A nanobody against a bacterial copper chaperone

The surface this nanobody covers is a patch of strands and neighboring loops, studded with methionines, prolines and arginines. It belongs to a Cox17-like copper metallochaperone from Xanthomonadales. Every structure and binding outcome here is computed, not measured.

Target sequence: MNVALLRGLAVALSLMAGTEVHAAGRLTVEDAWIRAAPPGAMMLAGYMVLGNAGDAPVVLAAADSDAFGEVSMHRTVEEHGVARMRPLERVSVAPGQRVVFAPGGMHLMLMQPKRALHAGDRVTIRLMQTDGAATPVEFAVR

Starting nanobody: QVQLQESGGGLVQAGGSLRLSCAASGNTRIIVVMGWYRQAPGKEREFVAAIIDDGTTNYADSVKGRFTISRDNAKNTVYLQMNSLKPEDTAVYYCASNFGEYWGQGTQVTVSS

Predicted starting complex, target first:
Amino acid sequence: MNVALLRGLAVALSLMAGTEVHAAGRLTVEDAWIRAAPPGAMMLAGYMVLGNAGDAPVVLAAADSDAFGEVSMHRTVEEHGVARMRPLERVSVAPGQRVVFAPGGMHLMLMQPKRALHAGDRVTIRLMQTDGAATPVEFAVR
Amino acid sequence: QVQLQESGGGLVQAGGSLRLSCAASGNTRIIVVMGWYRQAPGKEREFVAAIIDDGTTNYADSVKGRFTISRDNAKNTVYLQMNSLKPEDTAVYYCASNFGEYWGQGTQVTVSS
């Protein structure tokens, strides 16, 4: 009886230790688009809606694309009555949170396009997390 | 919303200069980028120059060294100084803000040979 109980406790403890659940973030992206600009434009803006279908935070730290020389995250803020673009070094998305990039708010700044981008084109932008994960996202030029 | 009004267009001989102005009105506190675009007859509208809120400027290769963009924040006005004008610079010039979200109605520039 005591030996069977000890064996049962050891198995239960081993199963409990072996069943640890690791919290993980899972970035989701929807409504990803780029505002079309006339040929030769040096700066474009990209927009998207970020979500997190996991159970731990996701932290974006960078973005890039083969279509641009530089991709960065910015937000529009008002300072002393004047709009300013401020770089976002990191964007955190909590589990179940929506983080919206939209005109007048947060955006991807898309610098030095390597080709002309017209309405209907598609561009891949990679969103890079602090943990090293990269999520390729297809943006529709509108 | 934001309204943009261009002025300063006209007829000029090749080698001459013009200065375009773009006055912004309405909800100007949201403007972080101002730029100039142009459209020649039968061609697509194309980028000319832009200035962002920190004063950084960008130019199309075809106008570098000849055109200068500047901003007067107190007047909510952006300027395009166009020097050494060529017949190829003939176009309607449009002011735009915030990556093409708002547009002016355009001003004609005609450069005669």
């Amino acid at each position: 009886m005591n030996v069977a109980l000890l064996r049962g406790l050891a198995v239960a403890l081993s199963l409990m230790a072996g069943t640890e659940v690791h919290a993980a973030g899972r970035l989701t992206v929807e409504d990803a688009w780029i505002r079309a600009a006339p040929p030769g434009a040096m700066m474009l803006a990209g927009y998207m809606v970020l979500g997190n279908a996991g159970d731990a935070p996701v932290v974006l730290a960078a973005a890039d694309s083969d279509a641009f020389g530089e991709v960065s995250m910015h937000r529009t803020v008002e300072e002393h009555g004047v709009a300013r673009m401020r770089p976002l070094e990191r964007v955190s998305v909590a589990p179940g949170q929506r983080v919206v990039f939209a005109p007048g708010g947060m955006h991807l700044m898309l610098m030095q396009p390597k080709r002309a981008l017209h309405a209907g084109d598609r561009v891949t932008i990679r969103l890079m997390q602090t943990d090293g994960a990269a999520t390729p996202v297809e943006f529709a030029v509108r | 919303q934001v309204q943009l009004q261009e002025s300063g267009g006209g007829l000029v001989q090749a080698g001459g200069s013009l200065r375009l102005s773009c006055a912004a009105s309405g909800n100007t506190r949201i403007i972080v980028v101002m730029g100039w675009y142009r459209q020649a007859p039968g061609k697509e509208r194309e980028f000319v120059a832009a200035i962002i809120d920190d004063g950084t400027t960008n130019y199309a290769d075809s106008v570098k060294g000849r055109f200068t963009i500047s901003r007067d924040n107190a007047k909510n006005t952006v300027y395009l100084q166009m020097n050494s004008l060529k017949p190829e610079d003939t176009a309607v010039y449009y002011c735009a803000s915030n990556f093409g979200e708002y547009w002016g109605q355009g001003t004609q520039v005609t450069v005669s040979s």

Residues are numbered sequentially along each chain, not by an antibody scheme. Mutations are always in the binder, and each candidate is made from the template, the best design so far.

What's the predicted binding verdict on D53→Q? Unfavorable: weaker binding. In CDR2, D53 rests against target R84 and M85 and hydrogen-bonds to the M85 backbone. Glutamine loses that bond and only grazes target V82 through R84, suggesting that a longer, neutral side chain fits this strand poorly.

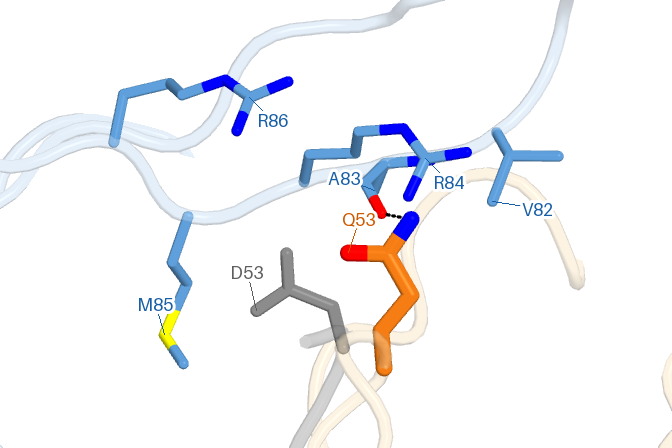
D53→Q beside target V82 through R86, with the old side chain gray, the new one orange and target residues blue. Only one of the repeated predictions is pictured each time, with dashes for its possible hydrogen bonds; the description keeps to bonds found in a majority of the models.

Is V32→T with D53→V a predicted improvement over the template? No, it's a step backward. In CDR1, residue 32 trades target A83 and R84 for T76, while valine at 53 cannot supply aspartate's hydrogen bond. Binder F99 also loses target M85. Either mutation could be responsible.

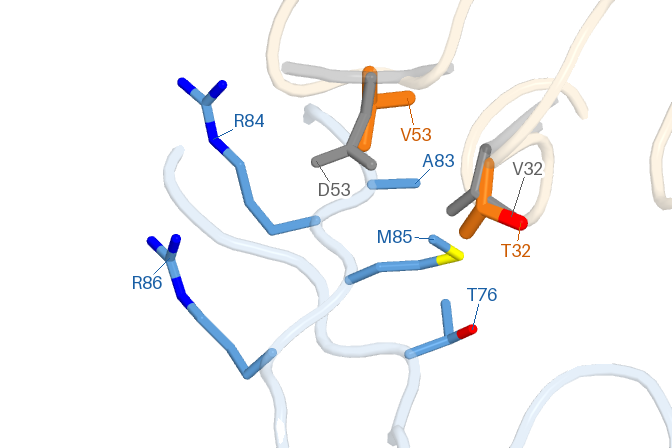
V32→T and D53→V near target T76 and A83 through R86.

Is V32→I with E101→R predicted to strengthen or weaken binding? To weaken it greatly. The template sets V32 against target A83 through M85, and CDR3's E101 against target R35, but this candidate cannot be placed reliably. Arginine facing arginine may repel, though the bulkier isoleucine could also contribute.

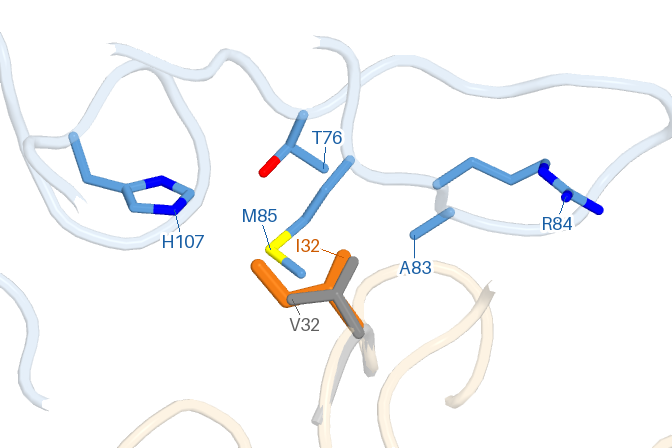
V32→I among target T76, A83, R84, M85 and H107.

Would E101→Q be a gain or a loss for predicted binding? Seemingly a loss. Glutamine still lies against target R35, and binder V33 even picks up target M43. Since glutamine keeps roughly glutamate's shape, the missing negative charge beside R35 is the likely cost.

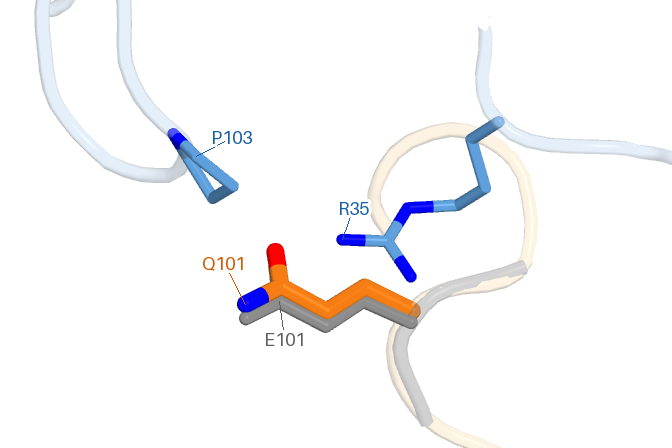
E101→Q with target R35 and P103.

Can D53→A out-bind the template in the prediction? No, it falls far short. Alanine removes the carboxylate that bonds to the backbone of target M85, and no dependable complex emerges. Alongside the glutamine and valine results, this suggests that aspartate's short polar side chain anchors CDR2.

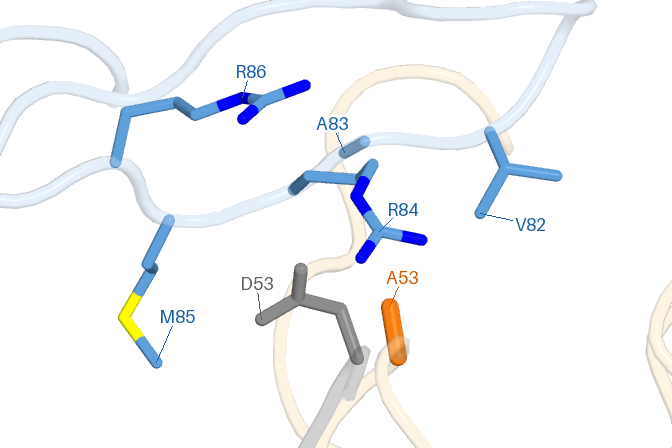
D53→A with target V82 through R86.

What's the computed verdict on V33→P? Favorable: stronger binding is expected. This CDR1 residue shifts from target M85 to M43, and binder N73 gains target V82, although binder V32 lets go of A83. Proline's nonpolar ring suits methionine and may also steady the loop. P33 joins the template.

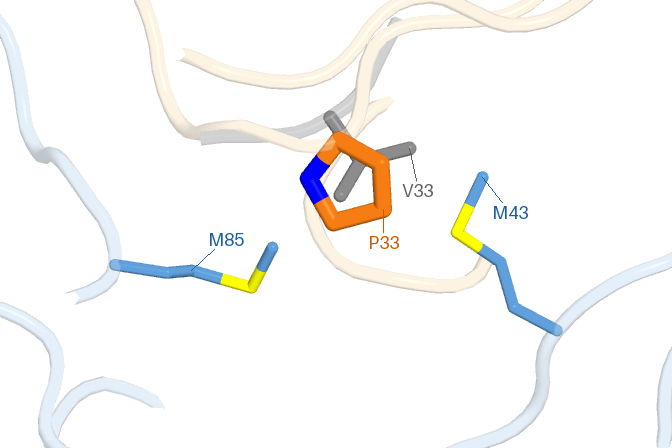
V33→P beside target M43 and M85.

Does I30→V with I52→L improve on the template? Yes, predicted binding improves. In CDR1, residue 30 gives up a backbone hydrogen bond with target A83, while binder V32 regains contact there. In CDR2, leucine meets target M43 and M85 just as isoleucine does. The contacts do not clearly explain the gain or single out either mutation, and both carry forward.

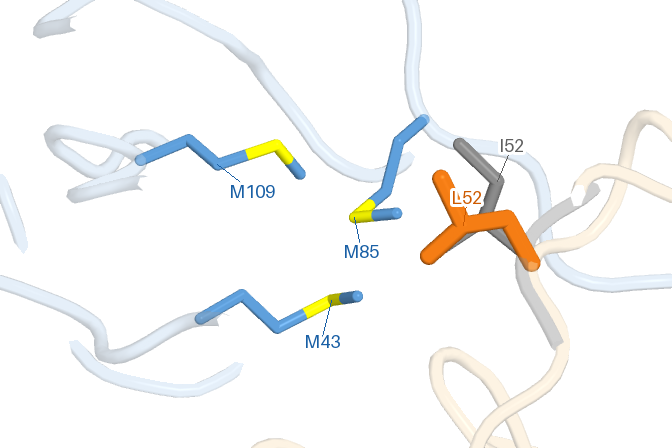
I52→L with target M43, M85 and M109.

Is F99→N expected to strengthen or weaken binding? To weaken it sharply. F99 in CDR3 nestles among target M43, L44, A45, M85 and H107. With asparagine, the nanobody finds no convincing placement, probably because a small polar group cannot fill this largely hydrophobic site.

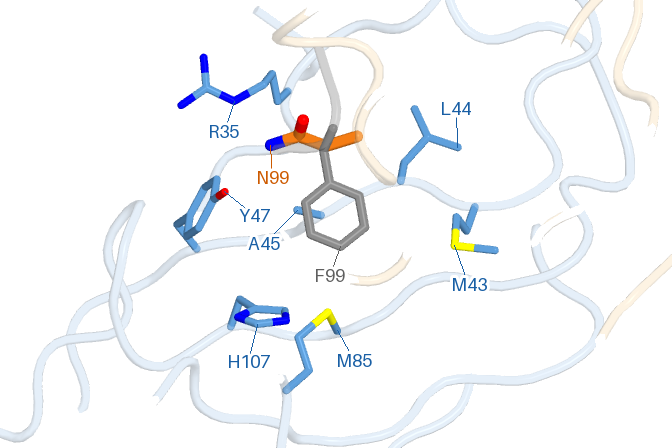
F99→N amid target residues including M43, L44, A45, M85 and H107.

Is F99→V with G100→T a gain or a loss? Seemingly a large loss of predicted binding. Valine keeps target M43 through A45 and touches M109, but misses M85 and H107. Threonine only brushes target R35 and P38, adding little over glycine. Binder D53 loses its hydrogen bond, and new contacts from binder R29 do not compensate. The missing ring is a plausible cause, though the mutations are not separated.

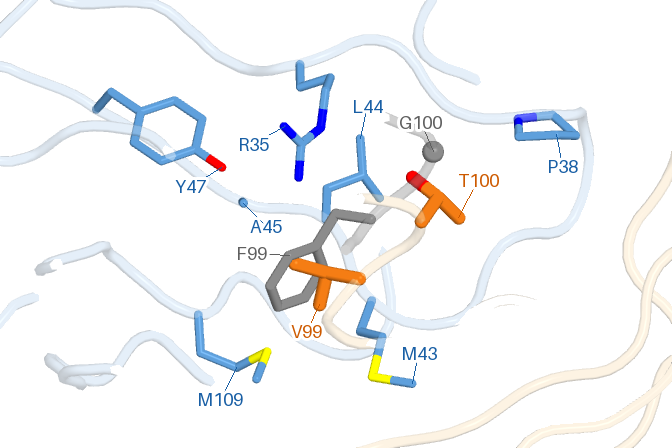
F99→V and G100→T near target R35, P38, M43 through A45 and M109.

Can N58→F out-bind the template? Yes, it is predicted to. In CDR2, asparagine contacts target M42 alone, whereas phenylalanine also reaches M43 and M111. Flexible, sulfur-bearing methionines fit well around aromatic rings, which likely explains the gain. The template now includes F58.

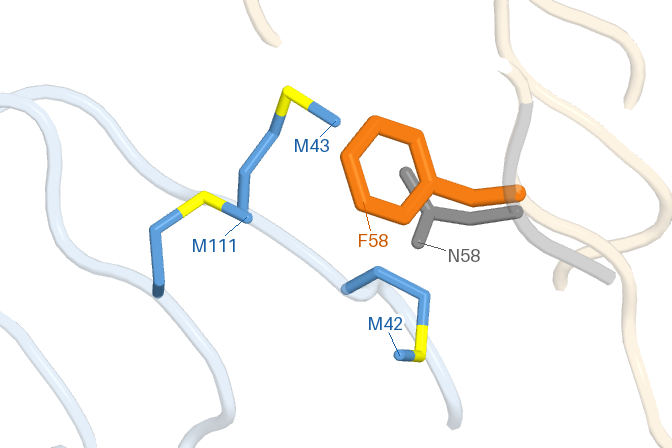
N58→F with target M42, M43 and M111.

What's the modelled binding verdict on L52→P? Unfavorable: weaker binding. Leucine spans target M43 and M85, while proline retains only M43. Binder D53 gains a salt bridge to target R86, but binder R29 stops resting on target G104. Proline may be too short here, or may distort the backbone.

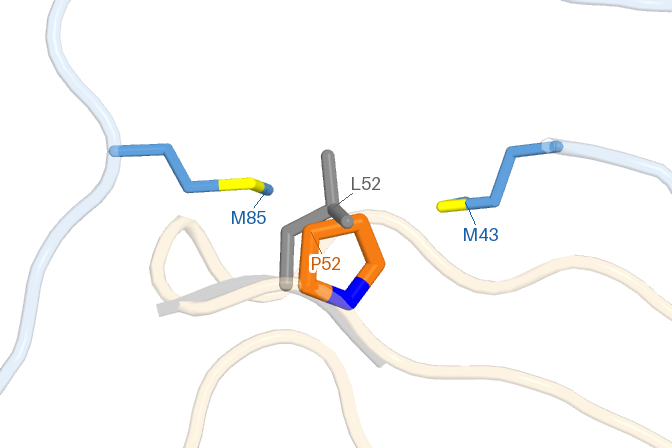
L52→P beside target M43 and M85.

Is N98→F an improvement over the template? No, the prediction is a long step backward. In CDR3, N98 skims target R35, Y47, P103 and G104. Phenylalanine meets target M43 instead, and binder T28 and R29 lose their hydrogen bonds to target E78 and T76. The large ring appears to force a rearrangement at CDR1's expense.

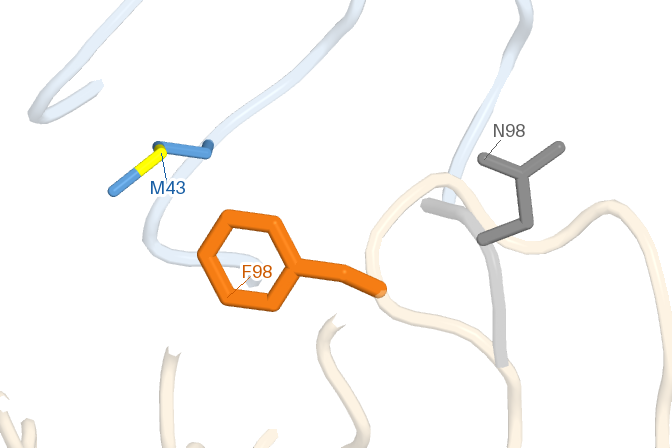
N98→F near target M43, with the old binder laid onto the new pose.

Is F99→I predicted to strengthen or weaken binding? To weaken it severely. Isoleucine holds target M43 and A45 but gives up L44, M85, H107 and M109, and CDR1's contacts shift. Hydrophobicity alone seems insufficient: the site appears to need the reach and flat face of the ring.

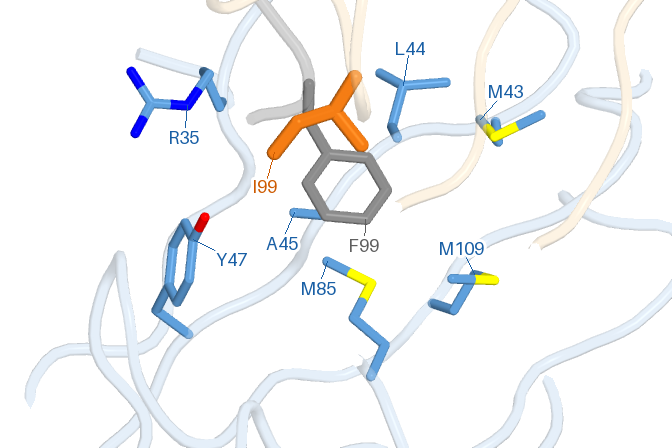
F99→I amid target residues including M43, L44, A45, M85 and M109.

Would you call V30→F a gain or a loss? Seemingly neither; predicted binding is a wash. Phenylalanine settles against target P103 and G104, which valine hardly reaches, and binder R29 and D53 add contact with target T76 and M85. The contacts do not explain why nothing is gained. The template keeps V30.

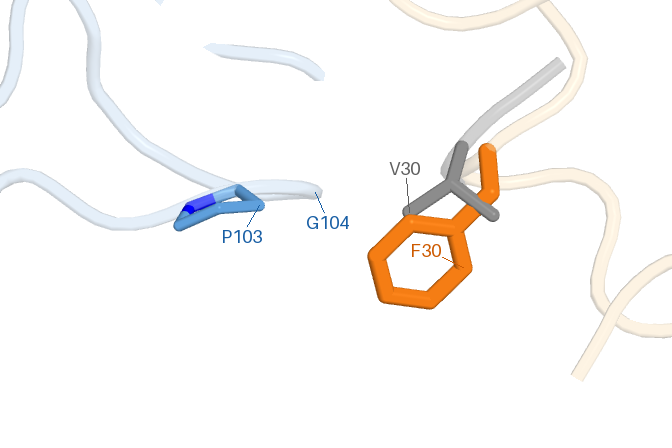
V30→F beside target P103 and G104.

Can D53→R with N98→I out-bind the template? No, it is predicted to fall far short. There is no trustworthy bound arrangement to inspect. Arginine replaces the hydrogen-bonding aspartate with a positive charge near target R84 and R86, while isoleucine puts a branched, nonpolar group at 98. Either could do the damage.

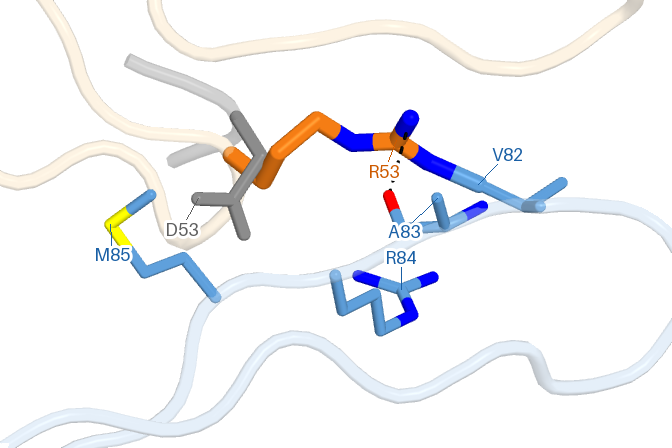
D53→R with target V82 through M85.

Which design comes out best overall? The one carrying I30→V, V33→P, I52→L and N58→F. It is predicted to bind far better than the starting nanobody, and its interface is modelled with confidence.

Final sequence: QVQLQESGGGLVQAGGSLRLSCAASGNTRVIVPMGWYRQAPGKEREFVAAILDDGTTFYADSVKGRFTISRDNAKNTVYLQMNSLKPEDTAVYYCASNFGEYWGQGTQVTVSS

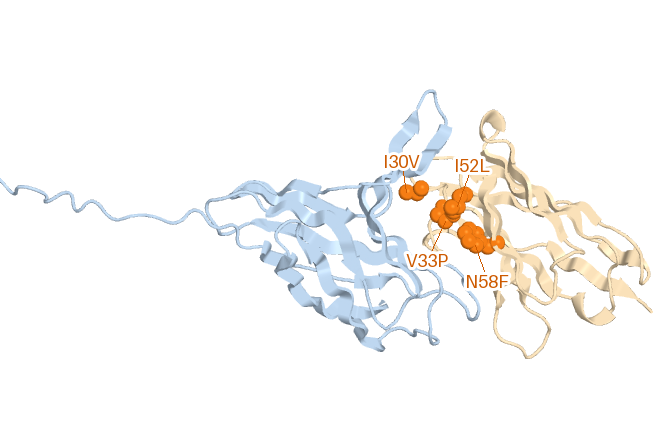
The final complex, with the target pale blue, the binder pale orange and side chains that differ from the start as orange spheres.

So what does this target want from a binder? The predictions favor well-fitted nonpolar side chains over its methionines: phenylalanine at 99 in the site around target M43, A45 and M85, another at 58 across M42, M43 and M111, and proline at 33 against M43 and M85. Leucine at 52 covers that same pair, though its advantage over isoleucine is seen only together with V30.

They also favor aspartate at 53 for the target's M85 backbone and glutamate at 101, which forms a salt bridge with target R35 in the final model. Binder framework residues Y37, E44, R45, F47 and W103 cover the target loop from P38 to M42, but no candidate tests them.

The predictions argue against replacing either acid, swapping F99 for a smaller side chain, or placing proline at 52 or a bulky ring at 98. Added bulk appears to pay only where the surface suits it, as it does at 58.